The target is a PASTA domain-containing protein from Eubacteriales, possibly a single domain of it.

Target sequence: MAAPVGGKVFSEILPYLEVNQGNKDEIQEMEKVETPDIMGKTVREAEKVLKERNLNMSMETEEVDKEVAIIKEQVPQAGITVNSGSLVYVKIE

Starting nanobody binder, numbered sequentially like the target: QVQLQESGGGLVQPGGSLRLSCTASESSVIILEAGWYRQISGKERELVARINLIFDRTDYSDSVKGRFTITRDNTKNTVYLQMNSLKRGDTAVYYCNAEILYRNEAQNIWGQGTQVTVSS

All structures and outcomes described here are computed, and none rests on measurement.

The first variant is F55T+L101K. Binder F55, in CDR2, packs against target S58, M59, E60, Y89 and K91, while L101, in CDR3, rests on target P76. The pair is predicted to weaken binding greatly, and no reliable pose emerges. Losing the aromatic ring and placing a charge beside proline are both plausible causes.

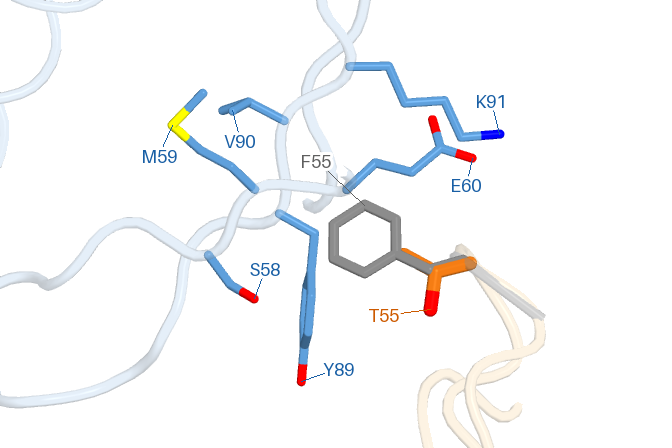
F55T laid onto the parent's pose near target S58, M59, E60, Y89 and K91, with the old side chain gray, the new one orange and the target blue. The close-ups each come from a single predicted structure, whose polar contacts are dashed; only those that persist from model to model count as bonds in the text.

In I54V+A106L, the original CDR2 isoleucine lies against target V75 and Y89, its backbone hydrogen-bonded to K91, and the CDR3 alanine pairs backbone to backbone with target T81. Predicted binding is essentially unchanged. The pose shifts but these contacts persist, and L106 reaches target V82 without evident gain.

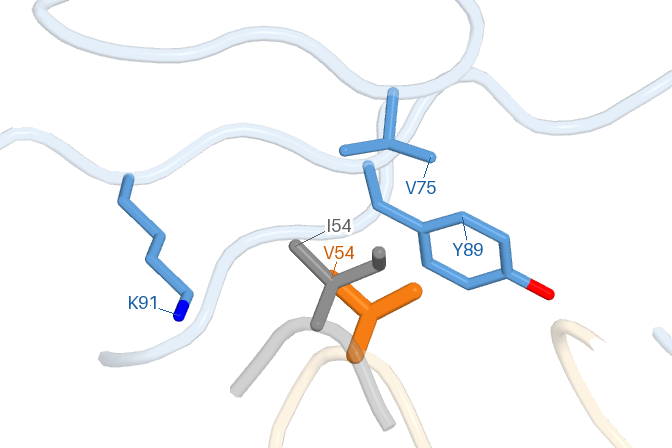
I54V beside target V75, Y89 and K91.

D59V+E105L replaces a CDR2 aspartate with no steady contact and a CDR3 glutamate that forms a salt bridge with target K32 and leans on T81. The change is computed to be neutral. In a shifted pose, V59 grazes target E12 and L105 keeps only the T81 packing, so the salt bridge may be dispensable.

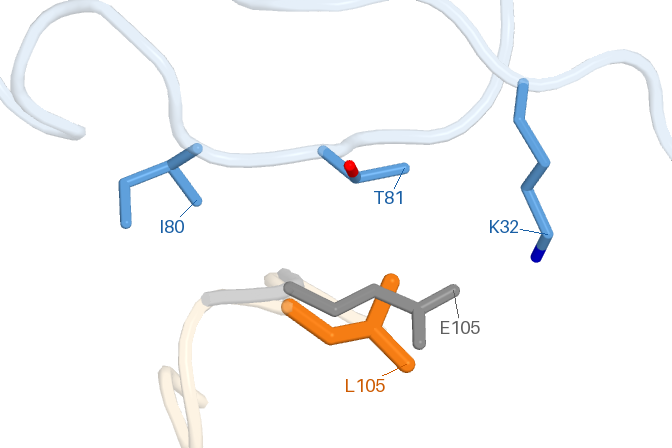
E105L near target K32, I80 and T81.

N52S+A106R alters CDR2 N52, which just brushes target Y89, and A106, the backbone partner of target T81. This variant is expected to be a much weaker binder and cannot be placed with confidence. Arginine may fit poorly beside the paired backbones, or asparagine may help shape CDR2.

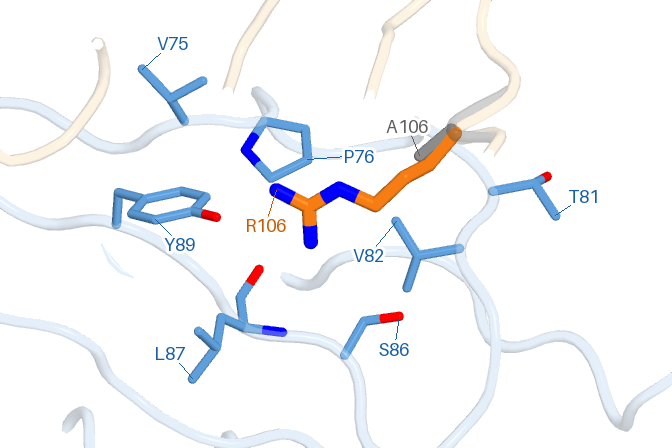
A106R laid onto the parent's pose near target P76, T81 and V82.

I54V alone shortens the side chain lying on target V75 and Y89. It is predicted to leave binding about the same. Despite a shift in pose, valine keeps that packing and the backbone bond to K91, suggesting that either β-branched aliphatic residue suffices.

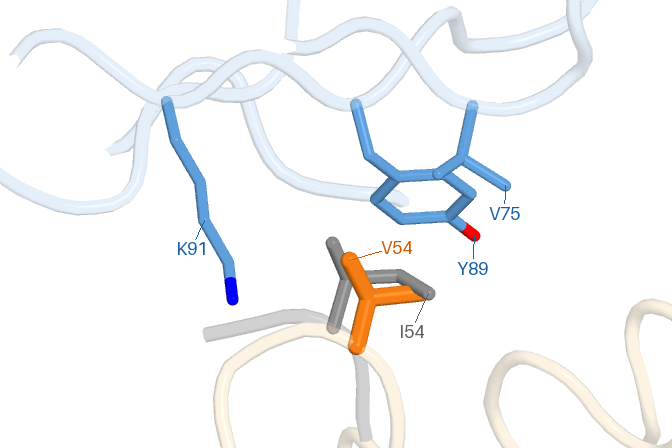
I54V with target V75, Y89 and K91.

I54R+E105D changes the same isoleucine together with the glutamate that pairs with target K32. The combination is predicted to destabilize the complex severely, leaving no dependable pose. Arginine probably suits the hydrophobic V75 and Y89 surface poorly, although the shorter acid at 105 may contribute.

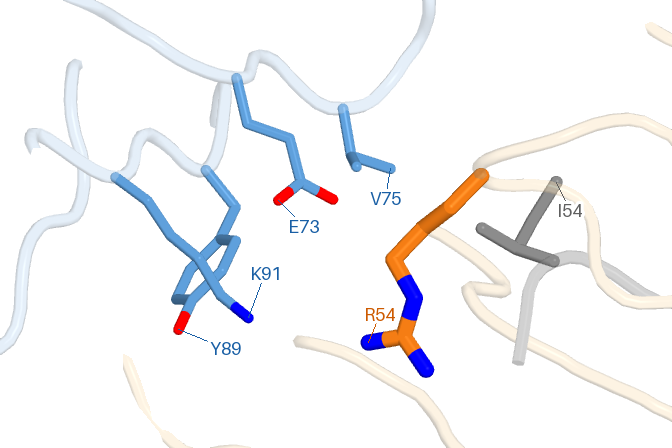
I54R near target E73, V75, Y89 and K91.

I54F puts an aromatic ring in place of the isoleucine on target V75 and Y89. This is computed to be unfavorable. The pose moves, and F54 retains the old contacts while adding packing on target E73, V90 and K91. Broader contact does not explain the loss, though the site may prefer a compact shape.

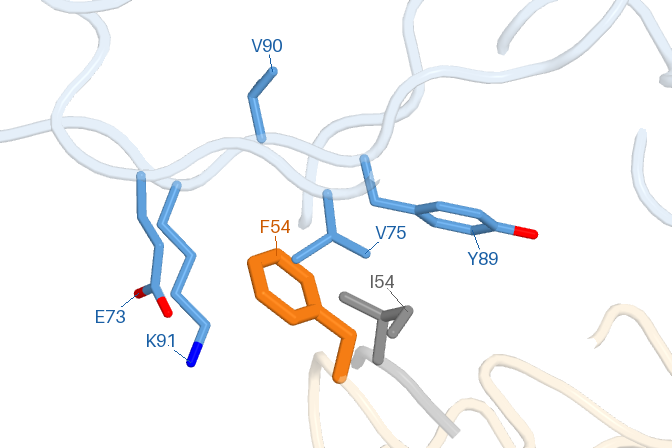
F54 in place of isoleucine among target E73, V75, Y89, V90 and K91.

L32S+F55L changes CDR1 L32, which packs against target V75 and Y89, and the phenylalanine spanning target S58 to E60, Y89 and K91. Binding is predicted to weaken sharply, with no credible pose. Both mutations remove hydrophobic surface around Y89, and either could be responsible.

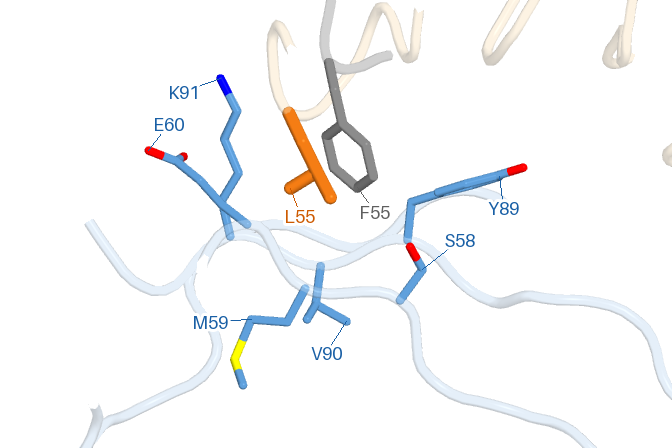
F55L near target S58, M59, E60, Y89 and K91.

N52R+I54V combines changes to the asparagine at the edge of target Y89 and the isoleucine on V75 and Y89. The result is computed to be highly unfavorable, and the binder finds no well-defined position. Because I54V alone is tolerated, N52R is the likely cause, perhaps through crowding or a distorted CDR2.

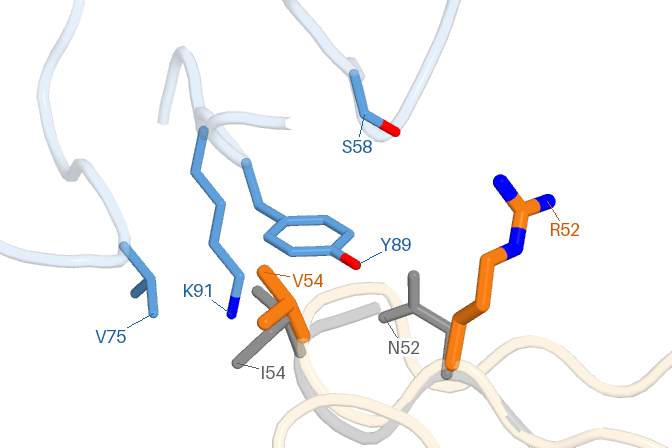
I54V and N52R laid onto the parent's pose near target S58, V75, Y89 and K91.

S28G removes a CDR1 side chain that makes no lasting contact with the target. Binding is expected to stay much as it is. The pose shifts, but glycine also remains uninvolved, consistent with a position outside the interface.

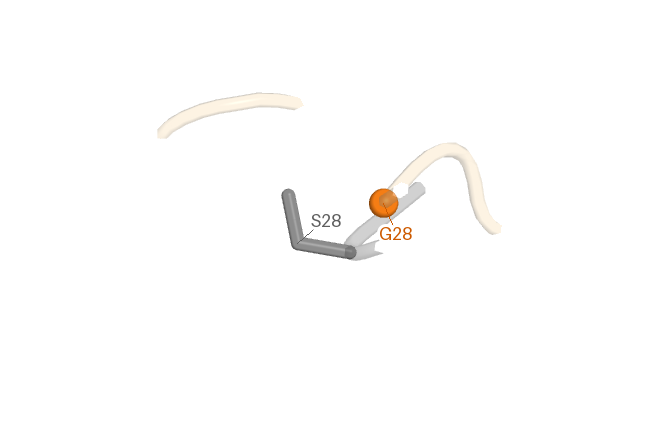
S28G, with no target residue close enough to be drawn.

L101I changes the branching of the CDR3 residue resting on target P76. It is predicted to strengthen binding and enters the parent sequence, the best design so far, on which further variants are built. In an adjusted pose, I101 packs against both P76 and I80, so branching nearer the backbone seems to fit this hydrophobic patch better.

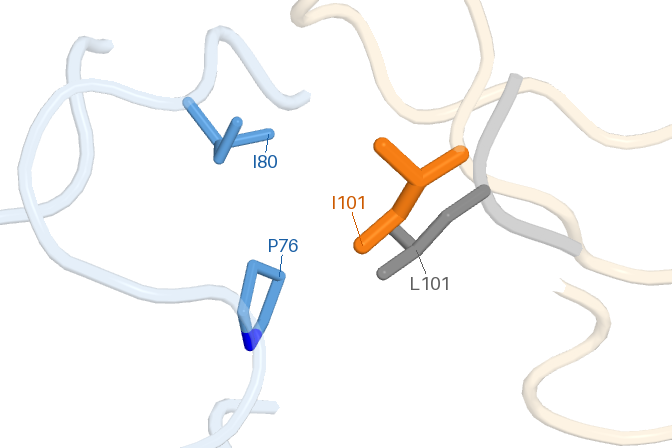
L101I beside target P76 and I80.

E33Q+E99L replaces a CDR1 glutamate hydrogen-bonded to target Y89 and a CDR3 glutamate lacking a steady partner. The pair is predicted to stabilize the complex, and both mutations are carried forward. Q33 and L99 only skim Y89, but as the pose shifts, binder L32 regains its packing on target V75 and binder N104 hydrogen-bonds to the backbone of target G79. Removing charge near a largely hydrophobic surface may ease its burial, though neither mutation can be credited alone.

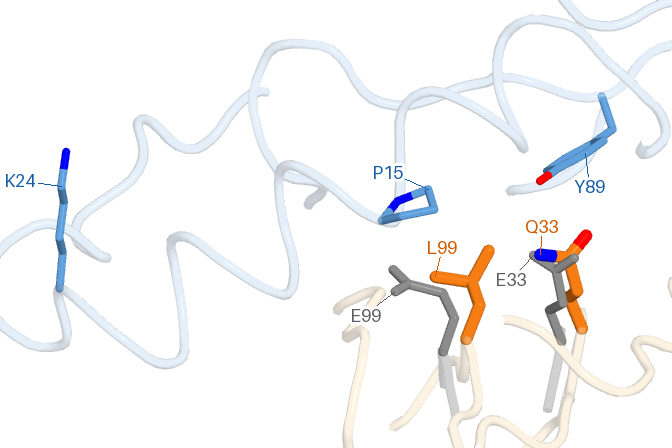
E33Q and E99L with target P15, K24 and Y89.

I30T+A106E changes a CDR1 isoleucine without steady contacts and the alanine paired with target T81. The variant is expected to be a stronger binder and becomes the parent sequence. The pose shifts, T30 still has no partner, and E106 keeps the backbone pairing while packing on target V82. Leucine reached V82 without evident benefit, so that contact alone does not explain the gain, which could come from either mutation.

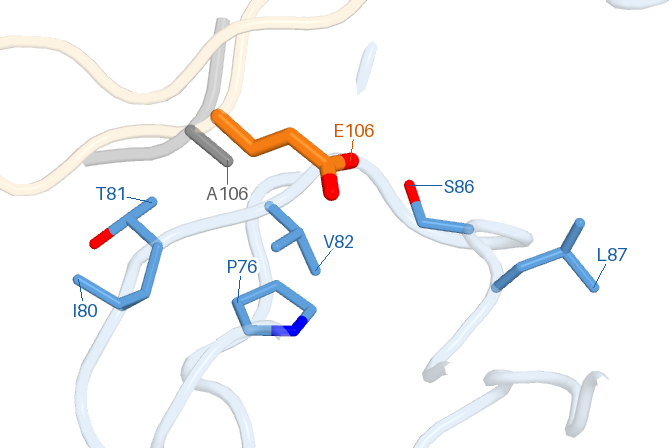
A106E near target I80, T81 and V82.

R50E+R57Q removes two CDR2 arginines: R50 has no steady contact, whereas R57 hydrogen-bonds to the backbone of target E60 in the parent. Together they are predicted to weaken binding. In the altered pose, E50 has no partner, Q57 merely grazes E60, and binder F55 loses target S58, although binder Q33 settles onto Y89. The lost hydrogen bond or the reduced positive charge near an acidic residue may be responsible.

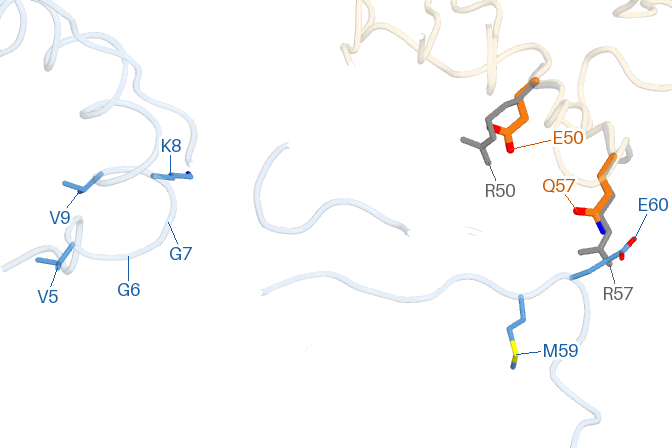
R57Q and R50E near target V5 to V9, M59 and E60.

R50K+F55L pairs a conservative change at the unengaged R50 with replacement of the ring covering target S58 to E60, Y89 and K91. It is computed to be strongly unfavorable. K50 has no steady contact, and L55 retains only Y89. The pose moves, separating binder I101 from target P76 and breaking the bond from binder R57 to target E60. Leucine probably cannot cover the same surface as phenylalanine, though F55L is never tested alone.

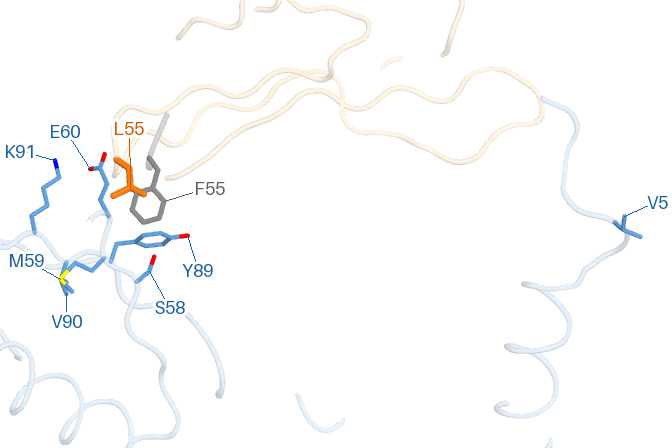
F55L with target S58, M59, E60, Y89 and K91.

I54Y+R57K alters the isoleucine on target V75 and Y89 and the arginine bonded to the target E60 backbone. The variant is expected to be a far weaker binder. In a shifted pose, Y54 hydrogen-bonds to target E73 and extends its packing to V90 and K91, but loses the backbone bond to K91. K57 keeps the E60 bond and packs there, and binder R50 meets target F10. As with I54F, a bulky ring may disturb the seating of CDR2, although R57K could share the cost.

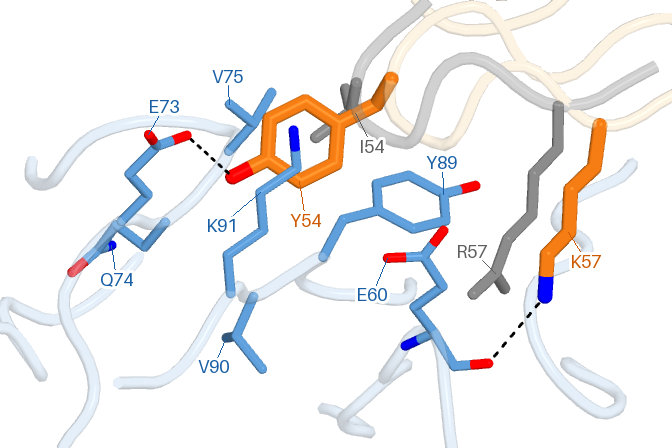
I54Y and R57K near target E60, E73, V75, Y89 and K91.

The best design overall carries I30T+E33Q+E99L+L101I+A106E. It has a confidently modelled interface and is expected to be a much stronger binder than the starting nanobody.

Final sequence: QVQLQESGGGLVQPGGSLRLSCTASESSVTILQAGWYRQISGKERELVARINLIFDRTDYSDSVKGRFTITRDNTKNTVYLQMNSLKRGDTAVYYCNALIIYRNEEQNIWGQGTQVTVSS

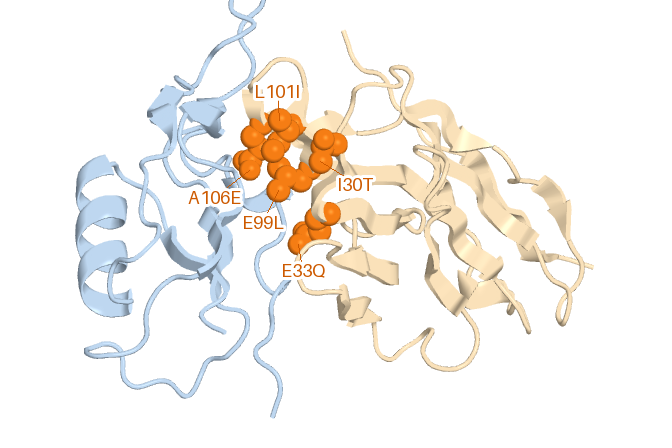
The final complex, with the target pale blue, the binder pale orange and the side chains that differ from the start as orange spheres.

For this target, the predictions favor a binder that covers the strand surface around V75 and Y89 with hydrophobic side chains: leucine at binder position 32, a compact isoleucine or valine at 54 with its backbone bonded to target K91, and phenylalanine at 55 reaching across to target S58, M59 and E60. Binder R57, bonded to the target E60 backbone, and N52 are best retained, since every variant replacing either is predicted to weaken binding, albeit always alongside another mutation.

In CDR3, the predictions favor isoleucine at 101 against target P76 and I80, with binder positions 104 and 106 paired backbone to backbone with target T81 and N104 also bonded to target G79. The salt bridge from binder E105 to target K32 appears optional. Uncharged residues at 33 and 99 are favored as a pair, as are T30 and E106. The changes to avoid are aromatic residues at 54, arginine at 52 and, on evidence from combined mutations, smaller side chains at 32 or 55 and positive charge at 54, 101 or 106.